# Mutating a nanobody against a bacterial CSD domain-containing protein

The target was a bacterial CSD domain-containing protein: MLTGTVHFFEKDEGYGFITPDDDGQDIFVHFSAIKTEGYKTLVEGQRVEFVVAIGKRGPQAVNVHILQ

The starting nanobody, numbered sequentially along its chain, was: EVQLVESGGGVVQPGGSLRLSCAASGFTFSSYYMYWYRQAAGIERELIASISGGGIKAYVDSVKGRFTISRDNSENTMYLQMNSLRAEDTGLYYCAKPKKDSRRVPIPDNEDSFVWGQGTLVTVSS

Predicted starting complex, target first:
Amino acid sequence: MLTGTVHFFEKDEGYGFITPDDDGQDIFVHFSAIKTEGYKTLVEGQRVEFVVAIGKRGPQAVNVHILQ
Amino acid sequence: EVQLVESGGGVVQPGGSLRLSCAASGFTFSSYYMYWYRQAAGIERELIASISGGGIKAYVDSVKGRFTISRDNSENTMYLQMNSLRAEDTGLYYCAKPKKDSRRVPIPDNEDSFVWGQGTLVTVSS
Repeated sequence: MLTGTVHFFEKDEGYGFITPDDDGQDIFVHFSAIKTEGYKTLVEGQRVEFVVAIGKRGPQAVNVHILQ
Repeated sequence: EVQLVESGGGVVQPGGSLRLSCAASGFTFSSYYMYWYRQAAGIERELIASISGGGIKAYVDSVKGRFTISRDNSENTMYLQMNSLRAEDTGLYYCAKPKKDSRRVPIPDNEDSFVWGQGTLVTVSS
């Protein structure tokens, strides 16, 4: 599990980017990877934990949980 | 000029190991995601592993636990350690550098989005 901060998230498009801790290169996230119950969205500045996996277009964040 | 040169391919038996290298030049290596692709005969190139400039790694399921991607930013070199090789791992292995370093664009999805090496051949046969 990695941790990071949401750089931005486009609610209307359903995707965004997470900046991993200790790594300045952002990672793509799709709303379907969010495991929080209820409304599946992210907000800039939210702290998250996640895993990086390879999807059809390359690396992306999966199993994304919002941290308190 | 960006150059990527793969090496370390060869012929091995199933269960064997190989270590591939990708020597990079002509760009700020540490600033880019780097990728390993492979291509079996008659099939499109397949992304198998990626590594961020800071060393965050990802793999497709078919190689997870058997292959390890790594990089040495001081030597401008990326590696692929391949263990427990299988016949289906046979193919031409390429390192790839994305043409753009983008924080607002989804991961590139075609061959024109990358600079490619010439490839190194891996053959797994008994």

All structures and binding effects described here were predicted by computation, not measured in a laboratory.

## Contacts across the three CDRs

In round 1, the nanobody mutations S52->D and I107->P gave a much poorer predicted binder than the starting baseline. S52 in CDR2 had hydrogen-bonded to target D23, while I107 in CDR3 had rested against target R57, G58 and P59. The variant could not be placed reliably, perhaps because aspartate repelled target D23 or proline distorted CDR3.

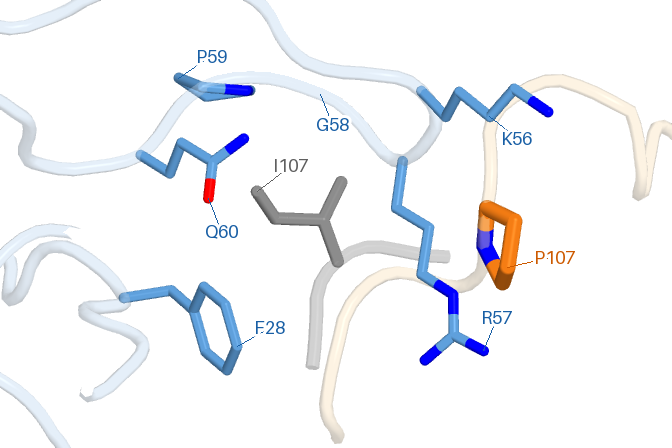
I107->P is overlaid on the earlier pose near target R57, G58 and P59, with the old side chain gray, the new one orange and target residues blue. These views use one predicted model apiece and draw its polar contacts as dashes; the text follows the consensus of the predictions, so the two can differ.

Round 2 combined Y33->W with R104->K and was predicted to be tolerated, without displacing the baseline. In CDR1, tryptophan kept the tyrosine's contacts with target Q25 and P59, reached I27 and hydrogen-bonded to the D26 backbone. Lysine lay against target F8, as arginine had. Both mutations were conservative, which may explain the similar outcome.

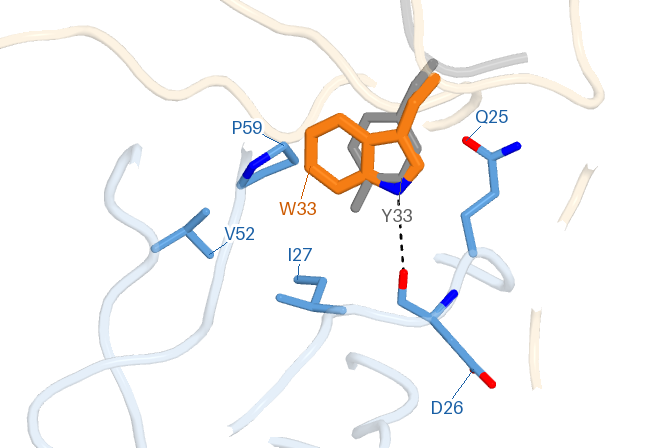
Y33->W is shown with target Q25, D26, I27 and P59.

Y33->D, I56->V and P108->Q, in round 3, were predicted to be severely damaging. No dependable complex emerged. Aspartate removed the ring that had covered target P59, and valine shortened a side chain nestled among target L2, P20, D23 and V52. Either loss plausibly mattered more than that of P108, which had only grazed target R57.

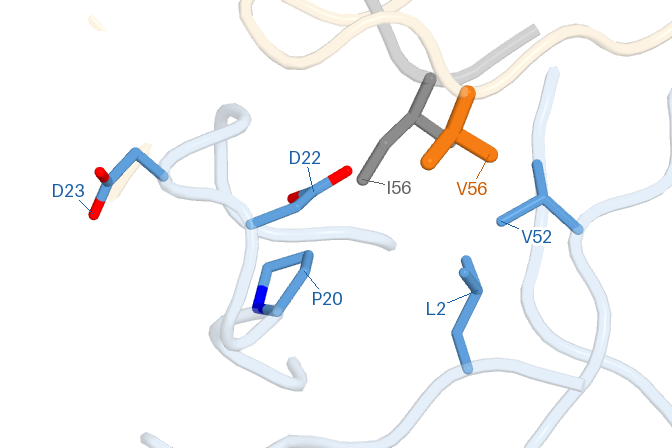
I56->V is shown among target L2, P20, D23 and V52.

Round 4 introduced S31->H, S50->Y and R104->Y, producing a far poorer predicted binder with no well-defined binding mode. The S31 backbone had hydrogen-bonded to target Q25, S50 had touched target P59, and R104 had leaned on target F8. Tyrosine may have been too bulky at position 50, although its effect was not isolated.

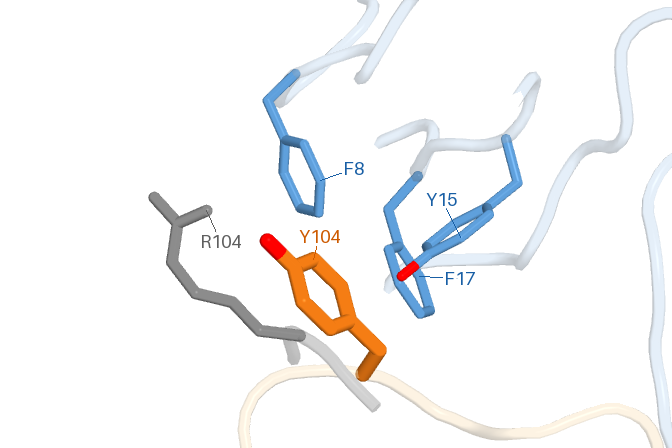
R104->Y appears beside target F8, Y15 and F17.

## CDR3, the target's aromatic face and neighbouring contacts

The round 5 mutations, P106->W, I107->S and D109->Y, were predicted to be highly damaging. P106 had sat against target F28 and I107 along target R57 to P59, whereas D109 had no persistent partner. The variant's placement was uncertain, but exchanging a rigid proline and a hydrophobic isoleucine together may have unsettled the loop.

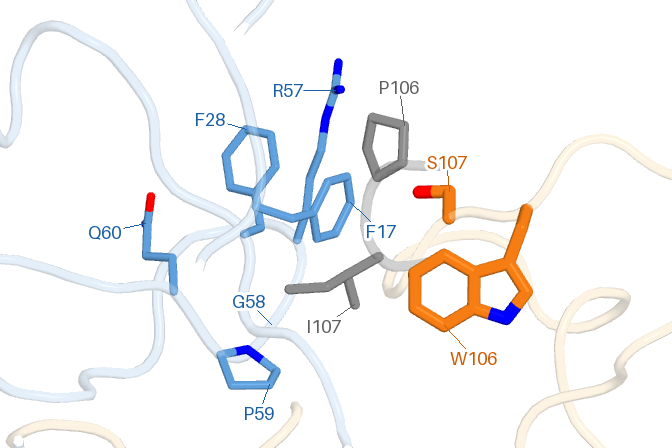
P106->W and I107->S are overlaid on the earlier pose near target F28, R57 and P59.

A58->D and P106->H made a much poorer predicted binder in round 6, and no credible complex was obtained. A58 had fitted against target V52, A53 and I54, a nonpolar patch where burying a carboxylate would probably be costly. Histidine may also have disturbed the contact with target F28.

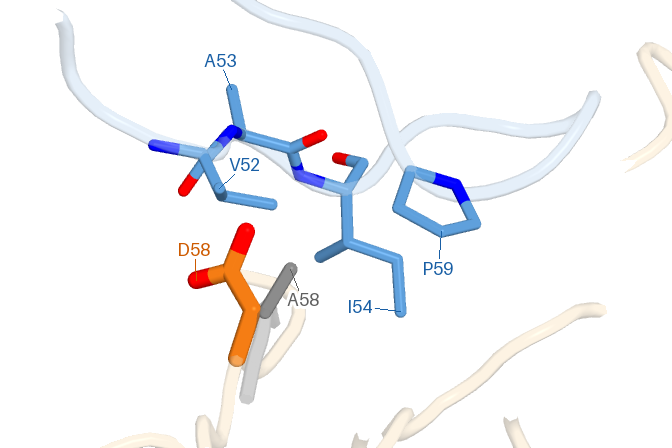
A58->D is shown against target V52, A53 and I54.

R104->F and P106->R made a much better predicted binder in round 7, and this became the baseline. Whereas R104 had contacted only target F8, phenylalanine met H7, F8, F17 and D26. R106 retained the proline's contact with target F28 and extended to F17 and R57. Arginine can lie favourably against aromatic rings, which may have offset the like charge of target R57. Nanobody R103 and V105 also gained backbone-to-backbone hydrogen bonds with target D26, and Y33 reached target I27, while S50 drew back from target P59. Neither mutation was tested alone.

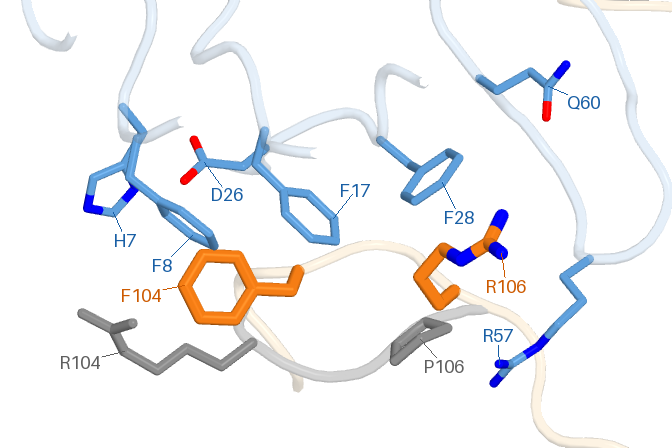
R104->F and P106->R are shown with target F8, F17, F28 and R57, with the earlier binder overlaid on the variant's pose.

In round 8, I56->Q, R103->Y and F104->R were predicted to be strongly damaging, leaving no reliable model of the complex. Glutamine brought a polar amide to the largely nonpolar site around target L2, P20 and V52, a plausible cost. The other mutations altered the residue whose backbone paired with target D26 and removed the ring beside target F8 and F17.

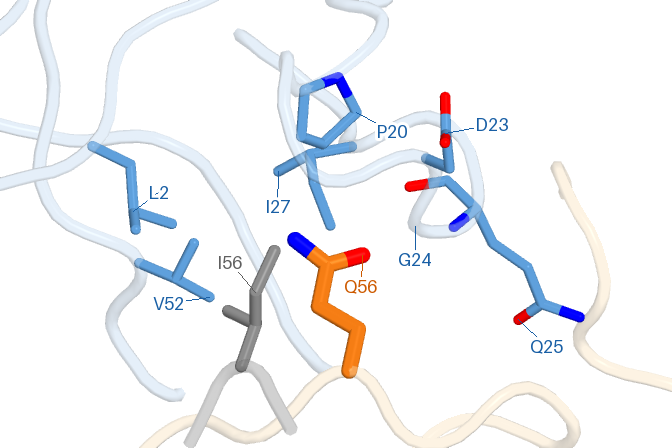
I56->Q appears among target L2, P20, D23 and V52.

Round 9 brought S50->D, Y59->R and R106->L, and a far poorer predicted binder resulted. S50 had only brushed target I54 and P59, and Y59 had barely reached I54. With no trustworthy pose, the cause remained open: new charges beside nonpolar residues could have contributed, as could losing the arginine across target F17 and F28.

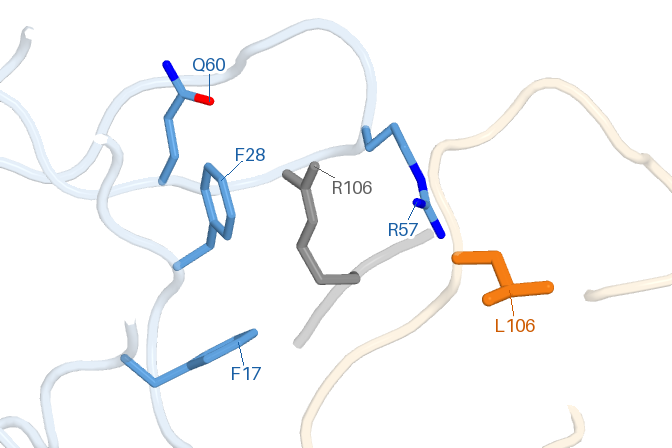
R106->L is overlaid on the earlier pose beside target F17, F28 and R57.

Pairing Y33->Q with R106->W in round 10 was predicted to be very damaging. Glutamine made only glancing contact with target Q25 and P59 and no longer reached I27. Tryptophan still covered target F17 and F28 but lost R57, and nanobody I107 lost its contact with target G58. Thinner packing at both sites probably contributed.

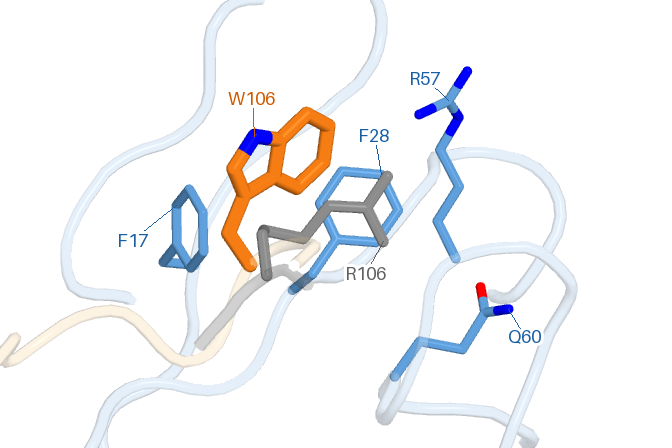
R106->W is shown with target F17, F28 and R57.

## Around target D23, Q25 and D26

Y33->R and S52->R, in round 11, yielded a much poorer predicted binder whose position on the target was unresolved. Y33 had covered target Q25, I27 and P59, and S52 had bonded to target D23. Although arginine could in principle pair with that aspartate, two long, positively charged side chains may have crowded and repelled each other.

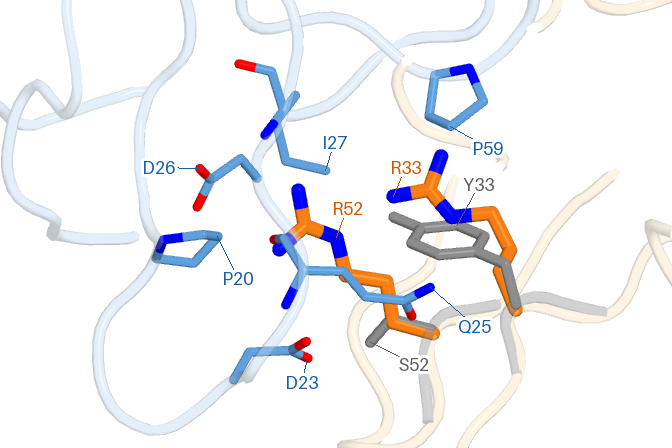
Y33->R and S52->R are overlaid on the earlier pose near target D23, Q25, I27 and P59.

Round 12 combined K100->T, F104->R and R106->F, which were predicted to be severely damaging. Position 100 made no lasting contact before or after. Of the target residues that F104 had touched, R104 kept only F17, while F106 held target F28 and R57 but lost F17. Reduced coverage of the aromatic face was a likely cause.

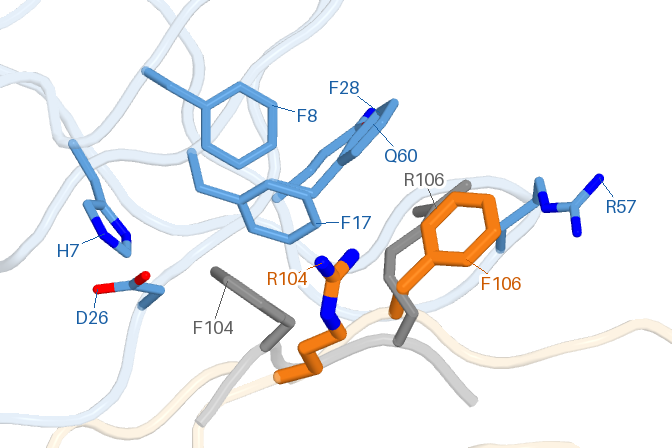
F104->R and R106->F appear with target F8, F17, F28 and R57.

In round 13, D101->T, F104->R and S113->A were predicted to be advantageous, and all three entered the baseline. D101 had lacked a steady partner, whereas threonine hydrogen-bonded to target Q25. R104 lay against target F8 and F17, giving up H7 and D26, and position 113 had no stable contact in either form. The new hydrogen bond was a plausible source of the gain, though not an isolated one. With R106 present, phenylalanine at position 104 appeared dispensable.

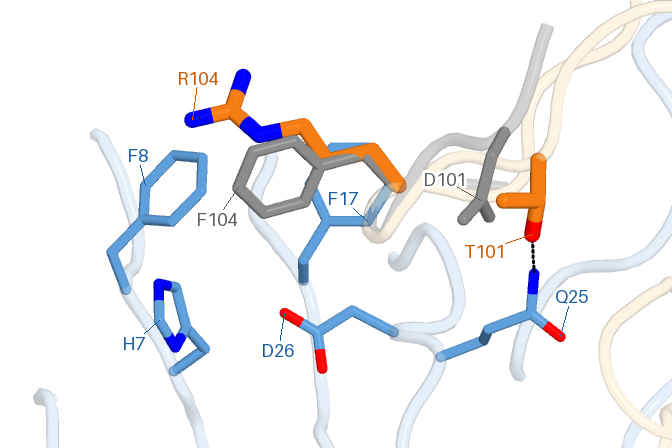
F104->R and D101->T are shown with target F8, F17, Q25 and D26.

S50->E, G54->R and T101->Y gave a far poorer predicted binder in round 14, with no convincing placement. Tyrosine replaced the threonine bonded to target Q25. The other mutations put long, charged side chains where S50 had skimmed target I54 and P59 and G54 had skimmed target D23, possibly with too little room.

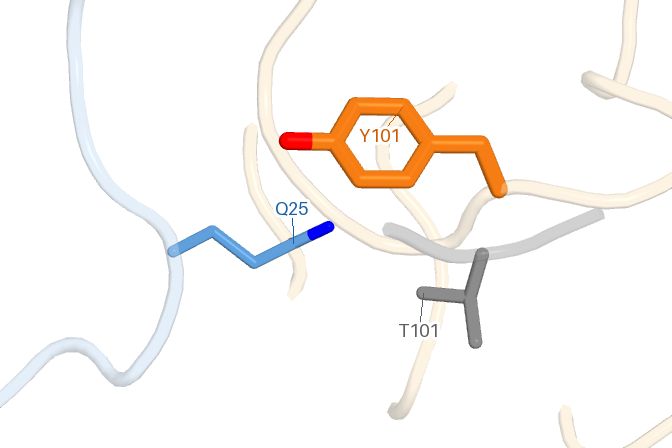
T101->Y is overlaid on the earlier pose beside target Q25.

The round 15 set, Y33->M, S52->W and P108->S, was predicted to be highly damaging. Methionine kept target P59 but lost I27. Tryptophan spread over target D23, Q25, I27, V52 and P59 without the serine's hydrogen bond, and S108 lost the proline's faint contact with target R57. The nanobody's G54 backbone gained a hydrogen bond to target D23, but I56 left target V52, V105 left target Q25, and the salt bridge from D109 to target R57 broke. The bulky tryptophan may have made its contacts at its neighbours' expense.

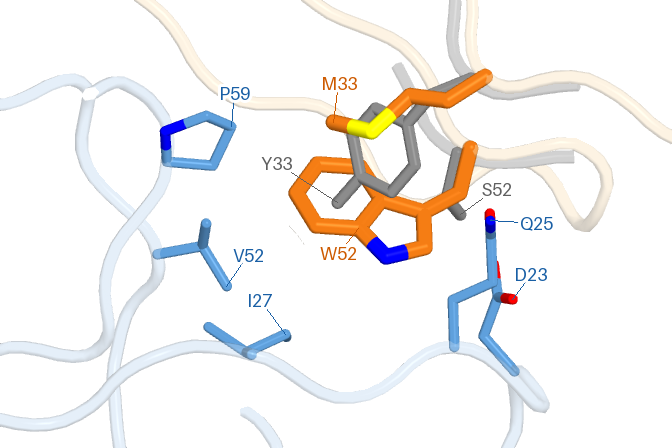
S52->W and Y33->M appear among target D23, Q25, I27, V52 and P59.

With S52->R, T101->D and R106->K, round 16 produced a much poorer predicted binder that could not be positioned with confidence. The mutations replaced the side chains hydrogen-bonded to target D23 and Q25. Lysine preserved the charge at position 106 but lacked the flat guanidinium group that may have suited target F17 and F28.

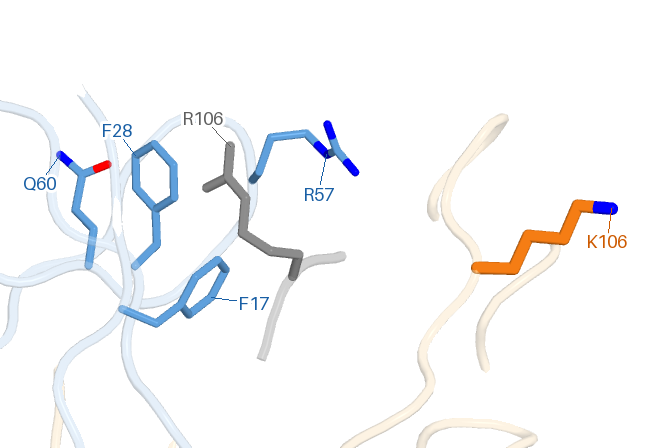
R106->K is overlaid on the earlier pose near target F17, F28 and R57.

## The interface as a whole

The best design came from round 13. It differed from the start by D101->T, P106->R and S113->A, and was a far better predicted binder with a confidently modelled interface.

Its sequence was: EVQLVESGGGVVQPGGSLRLSCAASGFTFSSYYMYWYRQAAGIERELIASISGGGIKAYVDSVKGRFTISRDNSENTMYLQMNSLRAEDTGLYYCAKPKKTSRRVRIPDNEDAFVWGQGTLVTVSS

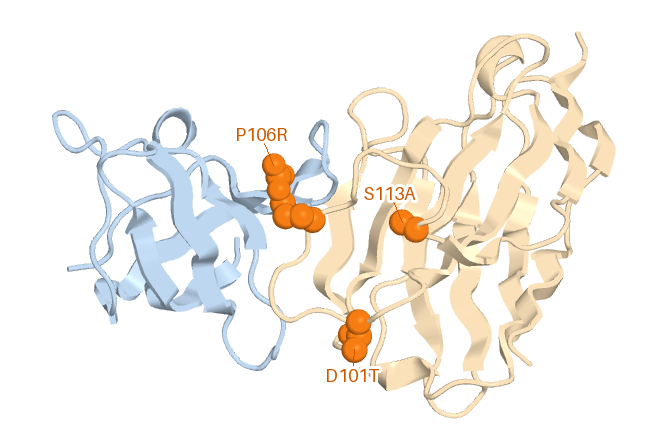
The final complex is shown with the target pale blue, the binder pale orange and side chains that differ from the start as orange spheres.

The predictions favoured a CDR3 lying across the target's aromatic face, with R106 on target F17 and F28, and arginine or phenylalanine at position 104 on target F8 and F17. Polar contacts framed this packing. Nanobody T101 bonded to target Q25, the R103 and V105 backbones paired with target D26, and the I107 backbone paired with target R57. Salt bridges joined R103 to target D26 and D109 to target R57.

Elsewhere on the nanobody, the predictions favoured an aromatic residue at position 33 against target I27 and P59, and a small hydrogen-bonding serine at position 52 beside target D23. Nonpolar I56 and A58, with framework L47 and V60, covered the patch formed by target L2, P20 and V52 to I54.

The changes to avoid were nonaromatic residues at position 33, bulky or charged ones at 50 and 52, shorter or more polar replacements for I56 and I107, a charge at 58, and replacement of T101 or R106. Each was tested only alongside other mutations, so these remained inferences about predicted binding.